Mutating a minibinder against a winged helix-turn-helix transcriptional regulator

The binder covers a largely helical, hydrophobic surface, edged with polar and charged residues and formed by a stretch near the target's N-terminus together with its C-terminal end. The target is a winged helix-turn-helix transcriptional regulator from Bacteria candidate phyla, possibly one domain of a larger protein.

Target sequence: MLLEKQIEKLQKKVRSEESGYPLMFSALGDNGRFAIFKLLTEHKDLCVTDISRILNVSVPAASHQLKVLETAGLVLRERMGQMICYCIKKDDPTVRVLLKMFK

Starting binder, 71 residues: QEEEESDYSISEEQLEAALRAIKNGESFYGLNFSNDQYFFILFRLMNRAVRSGDEELIELLIRRFEAAARQ

Computed backbone of the complex, before any changes:
């Protein structure tokens, strides 16, 4: 038998994990990360160095922002030889909804 | 490498007006946001709400996004 407080915690956890919206939206609520995400919606695969040059930011700054997007479930990291590249996580149902909104 | 102003640039005044509309259950139509501005506003407000622990605002923002996704 679960206590009422335990039930409330599980309800919050299920809601948060199922949607993923708070984490994803929060990650995109930044000028730099929104720009990176938009760029990735327009181009299939971009490496960290490409993103750094396009957005005129340092490689460490670009890498950090991409890691935040990856942790939020928005992008996937791919190793292409010695380069680290990222793409949109298109298999995620919530990400698919986001992509439809951007057209 | 020339950086141009993006079409999702928003002012603090625009952000506050959107926040009021969300809390009042009102439409964004009178605020003339582009599509990119519209979603960036939702993301900006969610970032604020998560950082402040404002669970009511988080829920309102999720409902707003879900309603938009049905179109």
């Amino acid at each position: 038998m679960l206590l009422e407080k335990q039930i409330e915690k599980l309800q919050k956890k299920v809601r948060s994990e199922e949607s993923g919206y708070p984490l994803m939206f929060s990650a995109l609520g930044d000028n730099g990360r929104f720009a990176i995400f938009k760029l990735l919606t327009e181009h299939k695969d971009l490496c960290v160095t490409d993103i750094s040059r396009i957005l005129n930011v340092s490689v460490p700054a670009a890498s950090h922002q991409l890691k935040v997007l990856e942790t939020a479930g928005l992008v996937l990291r791919e190793r292409m030889g010695q380069m680290i590249c990222y793409c949109i996580k298109k298999d995620d149902p919530t990400v698919r909804v986001l992509l439809k909104m951007f057209k | 490498q020339e950086e141009e102003e993006s079409d999702y640039s928003i002012s603090e005044e625009q952000l506050e007006a959107a926040l009021r509309a969300i809390k009042n259950g009102e439409s964004f139509y009178g605020l003339n946001f582009s599509n990119d501005q519209y979603f960036f506003i939702l993301f900006r407000l969610m970032n604020r709400a998560v950082r402040s622990g404002d669970e009511e605002l988080i829920e309102l923002l999720i409902r707003r996004f879900e309603a938009a996704a049905r179109q």

The binder meets this surface with helices 2 and 3 and a loop near its N-terminus. All structures and effects here are computed, and none has been confirmed by experiment. Each round mutates the reference, the best design so far, and is compared with it.

Round 1 makes Val50Thr in helix 2 and Ile58Tyr in helix 3, where the valine rests on target Ser26 and the isoleucine on target Pro22. Predicted affinity decreases sharply, and the starting design remains the reference. No reliable pose emerges, so added polarity at 50 and added bulk at 58 are only possible causes.

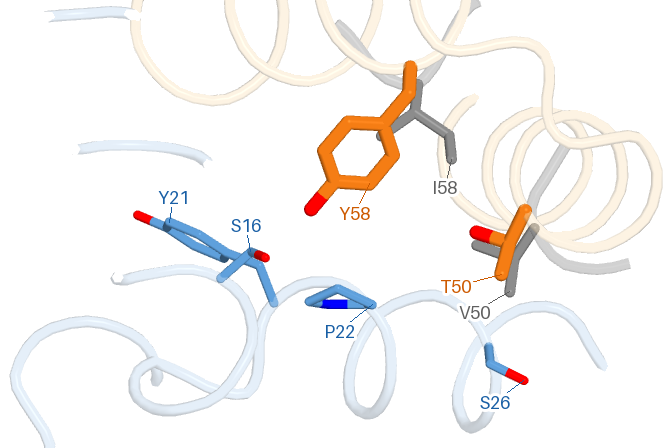
Ile58Tyr and Val50Thr near target Tyr21, Pro22 and Ser26, with old side chains in gray, new ones in orange and target residues in blue. These views use one predicted model apiece and draw its polar contacts as dashes; some don't hold up in repeat predictions, and the text doesn't count them.

Round 2 pairs Phe39Leu in helix 2 with Glu66Leu in helix 3. Phe39 lies against target Met101 and Phe102, and Glu66 against target Tyr21. The pair is predicted to strengthen binding and is carried forward. Leu39 keeps both partners and adds target Phe34, Leu66 stays on the tyrosine, and binder Asp36 packs against target Lys38. Leucine may fit better at 39 or suit the aromatic ring better than a carboxylate at 66; the shares cannot be separated.

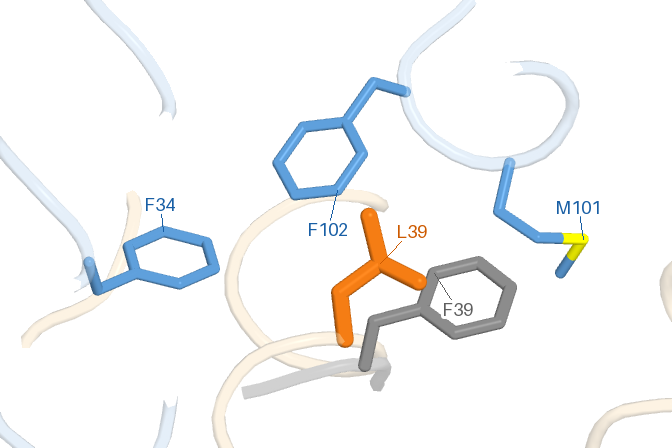
Phe39Leu with target Phe34, Met101 and Phe102.

Round 3 tries Asn35Trp and Met46Phe, both in helix 2. Asn35 hydrogen-bonds to the backbone of target Met101, while Met46 spans target Pro22, Phe25 and Ser26. The predicted effect is negative, and neither is kept. Trp35 retains the hydrogen bond and packs on the methionine, but Phe46 loses the serine. A rigid ring may fit poorly at 46, though the tryptophan could also be responsible.

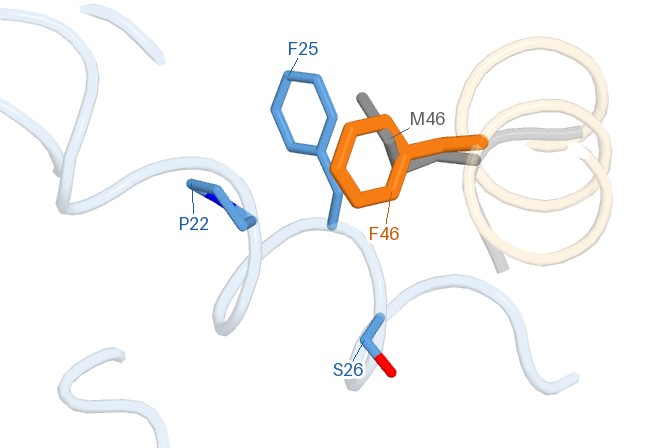
Met46Phe with target Pro22, Phe25 and Ser26.

In round 4, helix 2 receives Asp36Met and Phe40Met. Asp36 forms a salt bridge with target Lys38, and Phe40 covers target Gly29, Asp30, Asn31 and Phe34. Predicted affinity is essentially unchanged, so the reference stands. Met36 trades the salt bridge for packing on target Phe34 and Phe102, and Met40 loses only the glycine. New hydrophobic contact plausibly offsets the losses.

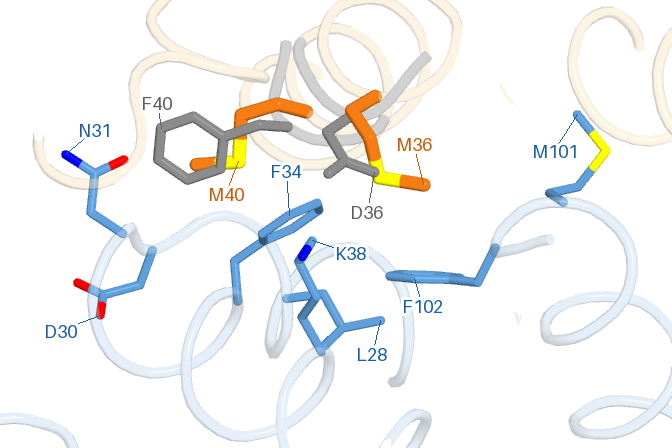
Phe40Met and Asp36Met with target Asp30, Asn31, Phe34, Lys38 and Phe102.

Round 5 combines Met46Ser with Ile62Thr and Phe65Leu in helix 3. Met46 touches target Pro22, Phe25 and Ser26; Ile62 touches target Tyr21 and Pro22; and Phe65 touches target Phe25, Leu98 and Met101. By the model, this variant is more likely to bind, and it becomes the reference. Ser46 and Thr62 now contact just target Phe25, while Leu65 holds that ring and target Met101. Smaller side chains may together let the helices settle around the phenylalanine.

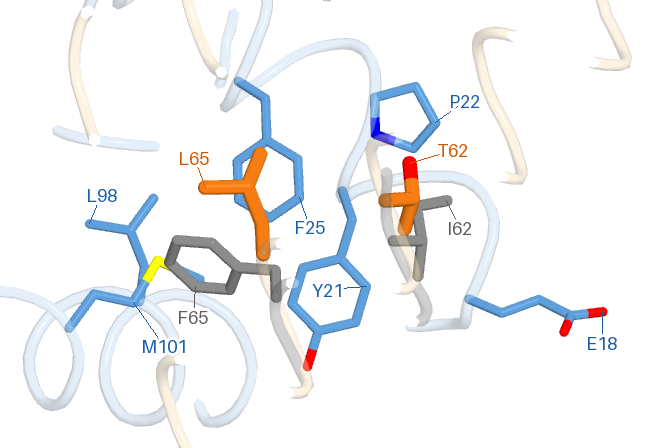
Phe65Leu and Ile62Thr with target Tyr21, Pro22, Phe25, Leu98 and Met101.

Round 6 introduces Asp7Leu in the loop and Phe43Tyr in helix 2. Asp7 has no lasting target contact, whereas Phe43 sits among target Phe25, Leu28, Phe34 and Phe102. The mutations are predicted to be very damaging and are dropped. Tyr43 keeps the same neighbors and Leu7 grazes target Phe34, but the binder shifts and its Val50 leaves target Pro22. Burying a hydroxyl in such a nonpolar pocket is a likely cost, although it is not tested alone.

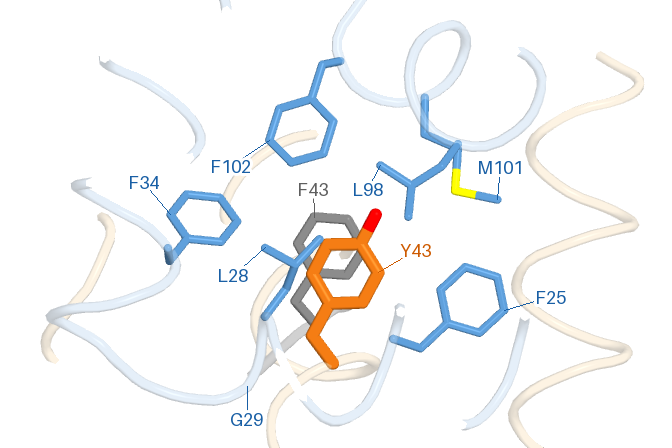
Phe43Tyr among target Phe25, Leu28, Phe34 and Phe102.

Round 7 makes Asp36Asn, Phe43Leu and Arg44Glu along helix 2. These replace, respectively, the salt bridge partner of target Lys38, the ring in the hydrophobic pocket, and a residue resting on target Gly29. Binding is predicted to weaken greatly, and the reference is unchanged. The variant has no dependable pose. Leucine may underfill the pocket, and glutamate may be repelled by target Asp30; losing the salt bridge seems a lesser suspect after round 4.

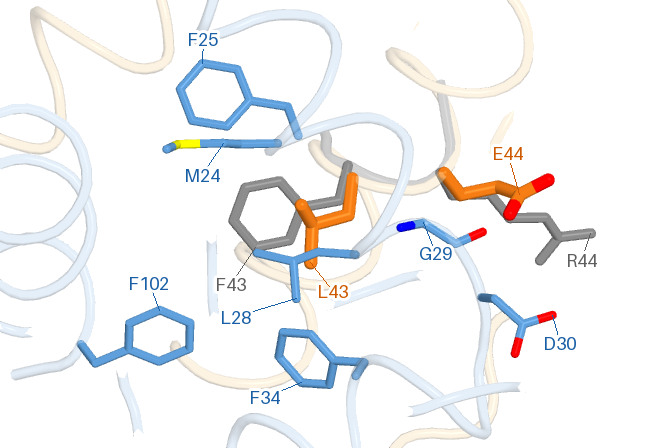
Phe43Leu and Arg44Glu laid onto the earlier design's pose, with target Phe25, Gly29, Asp30 and Phe34.

Round 8 brings Leu39Lys, Ile58Leu and Leu65Ile. Leu39 contacts target Met101 and Phe102, Ile58 target Pro22, and Leu65 target Phe25 and Met101. The predicted effect is strongly negative, so the set is discarded. Lys39 packs on the methionine and hydrogen-bonds to its backbone but loses target Phe102. Leu58 only brushes the proline, and Ile65 keeps its partners. The pose moves, breaking the binder's Asn35 hydrogen bond and the contact of its Val50 with the proline. A charge on this hydrophobic patch may be to blame, as may the altered branching at 58 and 65.

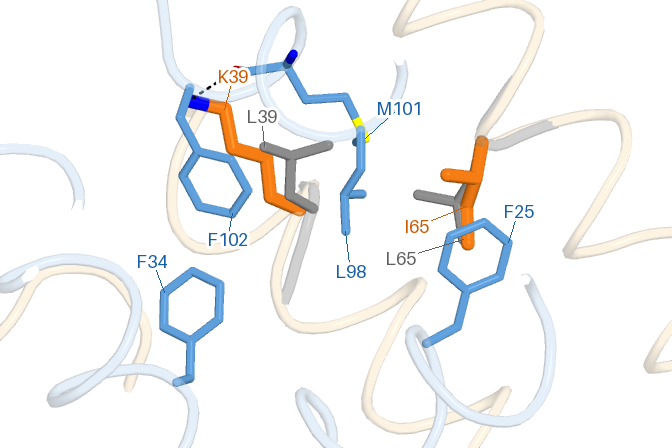
Leu65Ile and Leu39Lys with target Phe25, Met101 and Phe102.

Round 9 tests Ile41Ala in helix 2 and Ala68Phe in helix 3. Ile41 makes no steady contact with the target, and Ala68 only grazes target Lys103. Predicted affinity increases, and both mutations join the reference. Phe68 packs against target Met101, Ala41 stays out of contact, and binder Tyr8 gains a hydrogen bond to the backbone of target Asn31. Aromatic packing on methionine is an appealing explanation, but an indirect effect from 41 remains possible.

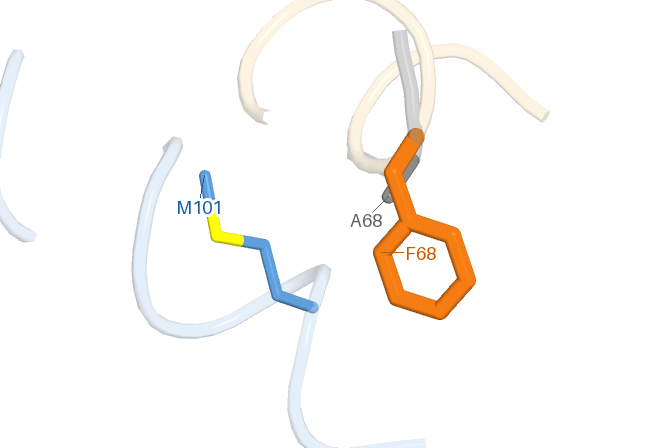
Ala68Phe with target Met101.

Round 10 makes Tyr8Asp in the loop and Glu59Arg in helix 3. Tyr8 has its new hydrogen bond and leans on target Phe34, while Glu59 has no steady partner on the target. The model finds this design less likely to bind, and it is set aside. Neither new residue holds a contact, and binder Asn35 loses its hydrogen bond. The loop has probably lost a useful anchor.

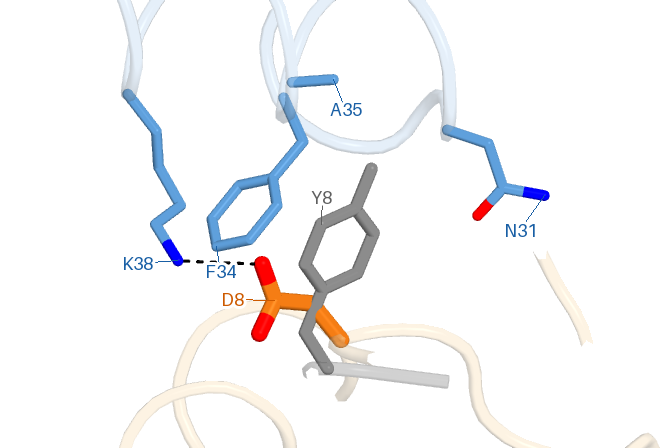
Tyr8Asp with target Asn31, Phe34, Ala35 and Lys38.

Round 11 combines Leu45Val and Asn47Arg in helix 2 with Glu59Arg. Of the old residues only Asn47 engages the target, hydrogen-bonding to the side chain and backbone of its Ser26 and packing there and on its Gly29. Predicted affinity decreases steeply, and nothing is kept. Arg47 exchanges the serine hydrogen bonds for one to the glycine backbone and a salt bridge with target Asp30, but approaches the like charge of target Arg33. Val45 and Arg59 make no steady contact, and the binder's Asn35 bond is lost. These contacts alone do not identify the cause.

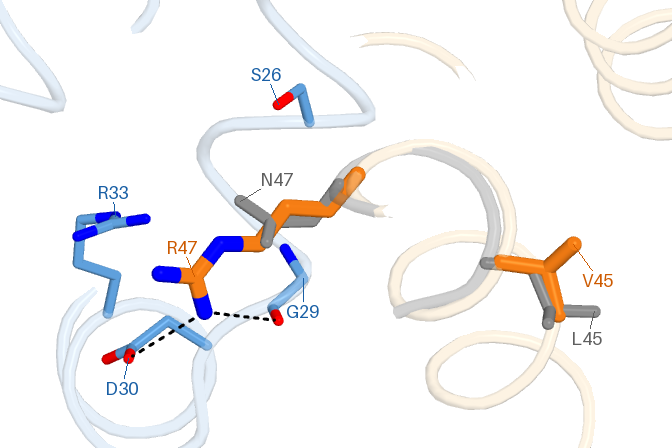
Asn47Arg and Leu45Val with target Ser26, Gly29, Asp30 and Arg33.

Round 12 applies Asn47Arg and Glu59Arg with Glu3Asp in the loop. Again only Asn47, on target Ser26 and Gly29, starts in contact. The combination is predicted to be tolerated, without gain, and the reference stays. Arg47 again pairs with target Asp30 close to target Arg33, and the binder's Asn35 bond disappears. Since both arginines are acceptable here, Leu45Val becomes the likely culprit in round 11, perhaps because valine favors helices less or packs poorly within the binder.

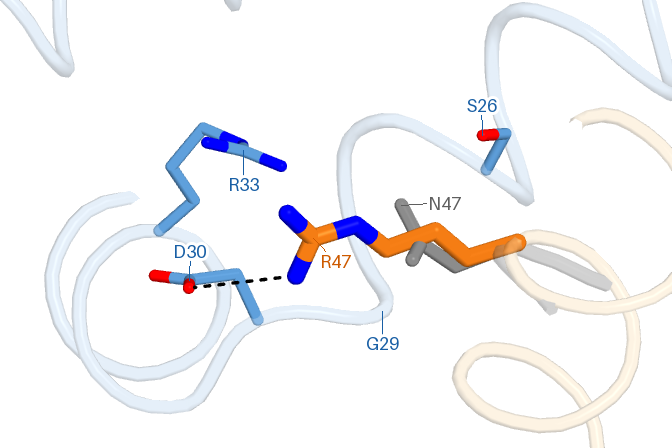
Asn47Arg with target Ser26, Gly29, Asp30 and Arg33.

Round 13 makes Thr62Ile and Phe68Gln in helix 3, where the threonine touches target Phe25 and the phenylalanine target Met101. Together they are predicted to weaken binding and are not retained. Ile62 reaches target Tyr21, Pro22 and Phe25, and Gln68 still meets the methionine. Wider contact does not ensure a better fit: isoleucine may crowd this site, or polar glutamine may be a poor substitute for the ring.

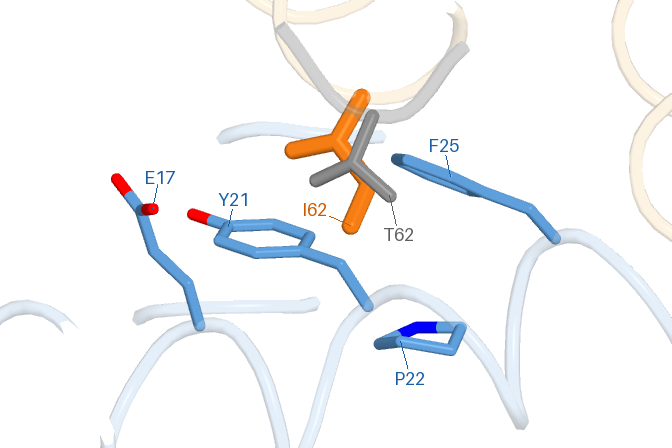
Thr62Ile with target Tyr21, Pro22 and Phe25.

Round 14 pairs Leu19Ala in helix 1 with Glu59Arg, at positions lacking steady target contact. The predicted effect is neutral, leaving the reference in place. Neither new residue engages the target, and binder Asn35 again loses its hydrogen bond. That bond therefore looks dispensable, and the decline in round 10 points more firmly to Tyr8Asp.

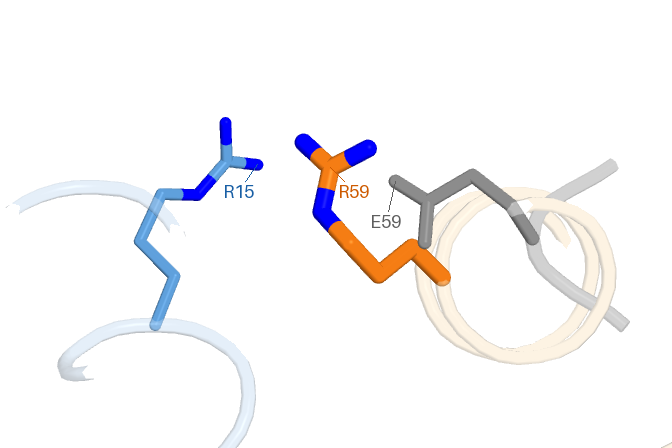
Glu59Arg with target Arg15.

Round 15 makes Leu39Phe, Phe40Leu and Leu66Asn. Leu39 lies on target Met101 and Phe102; Phe40 on target Gly29, Asp30, Asn31 and Phe34; and Leu66 on target Tyr21. By the model, the variant is far less likely to bind, and it is dropped. Phe39 keeps its partners, but Leu40 loses the glycine and aspartate, and Asn66 hardly reaches the tyrosine. Binder Tyr8 gives up its bond to target Asn31 for contacts with target Ala35, Lys38 and Glu42. Target Ser26 loses its packing with binder Val50 and its side-chain bond to binder Asn47. Thinner hydrophobic coverage at 40 and 66 may loosen the whole interface.

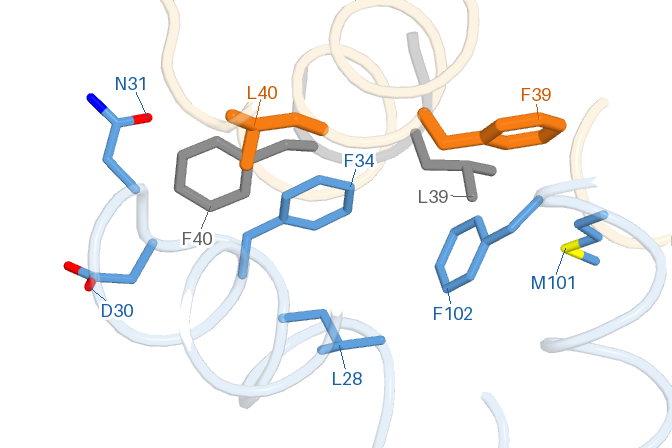
Phe40Leu and Leu39Phe, with the old binder laid onto the new pose, near target Asp30, Asn31, Phe34, Met101 and Phe102.

Round 16 changes the loop with Glu3Asp and Glu4Ala; neither glutamate has a steady target contact. Predicted affinity holds about level, and the reference is retained. The new residues also stay clear of the target, which probably explains the indifference, although binder Asn35 loses its hydrogen bond and binder Asp36 its packing on target Lys38.

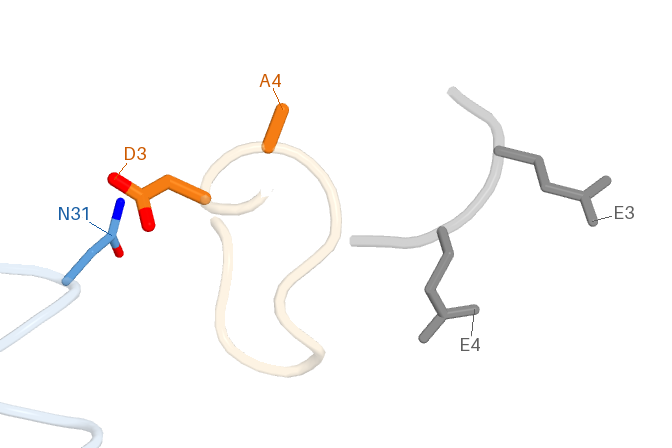
Glu3Asp and Glu4Ala, with the old binder laid onto the new pose, and target Asn31.

The best design overall is that of round 9, carrying Phe39Leu, Ile41Ala, Met46Ser, Ile62Thr, Phe65Leu, Glu66Leu and Ala68Phe. It is predicted to bind far more strongly than the start, with a confidently modelled interface.

Final sequence: QEEEESDYSISEEQLEAALRAIKNGESFYGLNFSNDQYLFALFRLSNRAVRSGDEELIELLTRRLLAFARQ

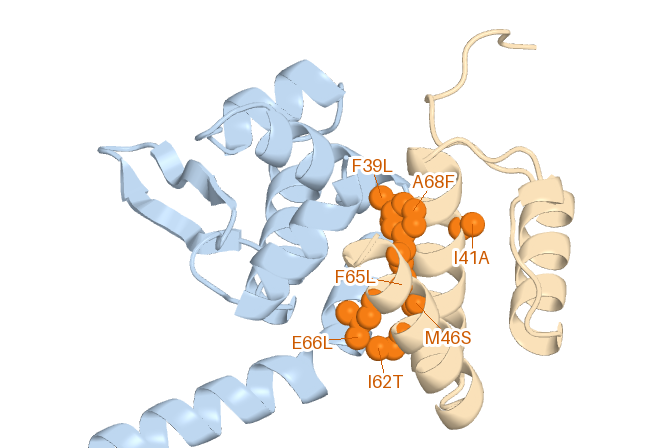
The whole final complex, with the target in pale blue, the binder in pale orange and side chains that differ from the start as orange spheres.

The predictions favor a close hydrophobic fit, though every position was varied alongside others. On the binder, that means Phe43 in the pocket of target Phe25, Leu28, Phe34 and Phe102, a long nonpolar side chain at 40 over target Asp30, Asn31 and Phe34, and Tyr8 anchoring the loop. Target Met101 is best served by binder Leu39, Leu65 and Phe68, and target Tyr21 by binder Leu66. Small residues at binder positions 46 and 62 suit target Phe25, with binder Val50 and Ile58 covering target Pro22.

The binder's polar contacts appear more negotiable: Asn35's hydrogen bond can go, Asp36's salt bridge can give way to packing, and 47 accepts asparagine or arginine. The predictions argue against tyrosine or leucine at 43, charge at 8 or 39, bulk at 46 or 58, polar side chains at 66 or 68, and valine at 45, even though that position lies away from the target.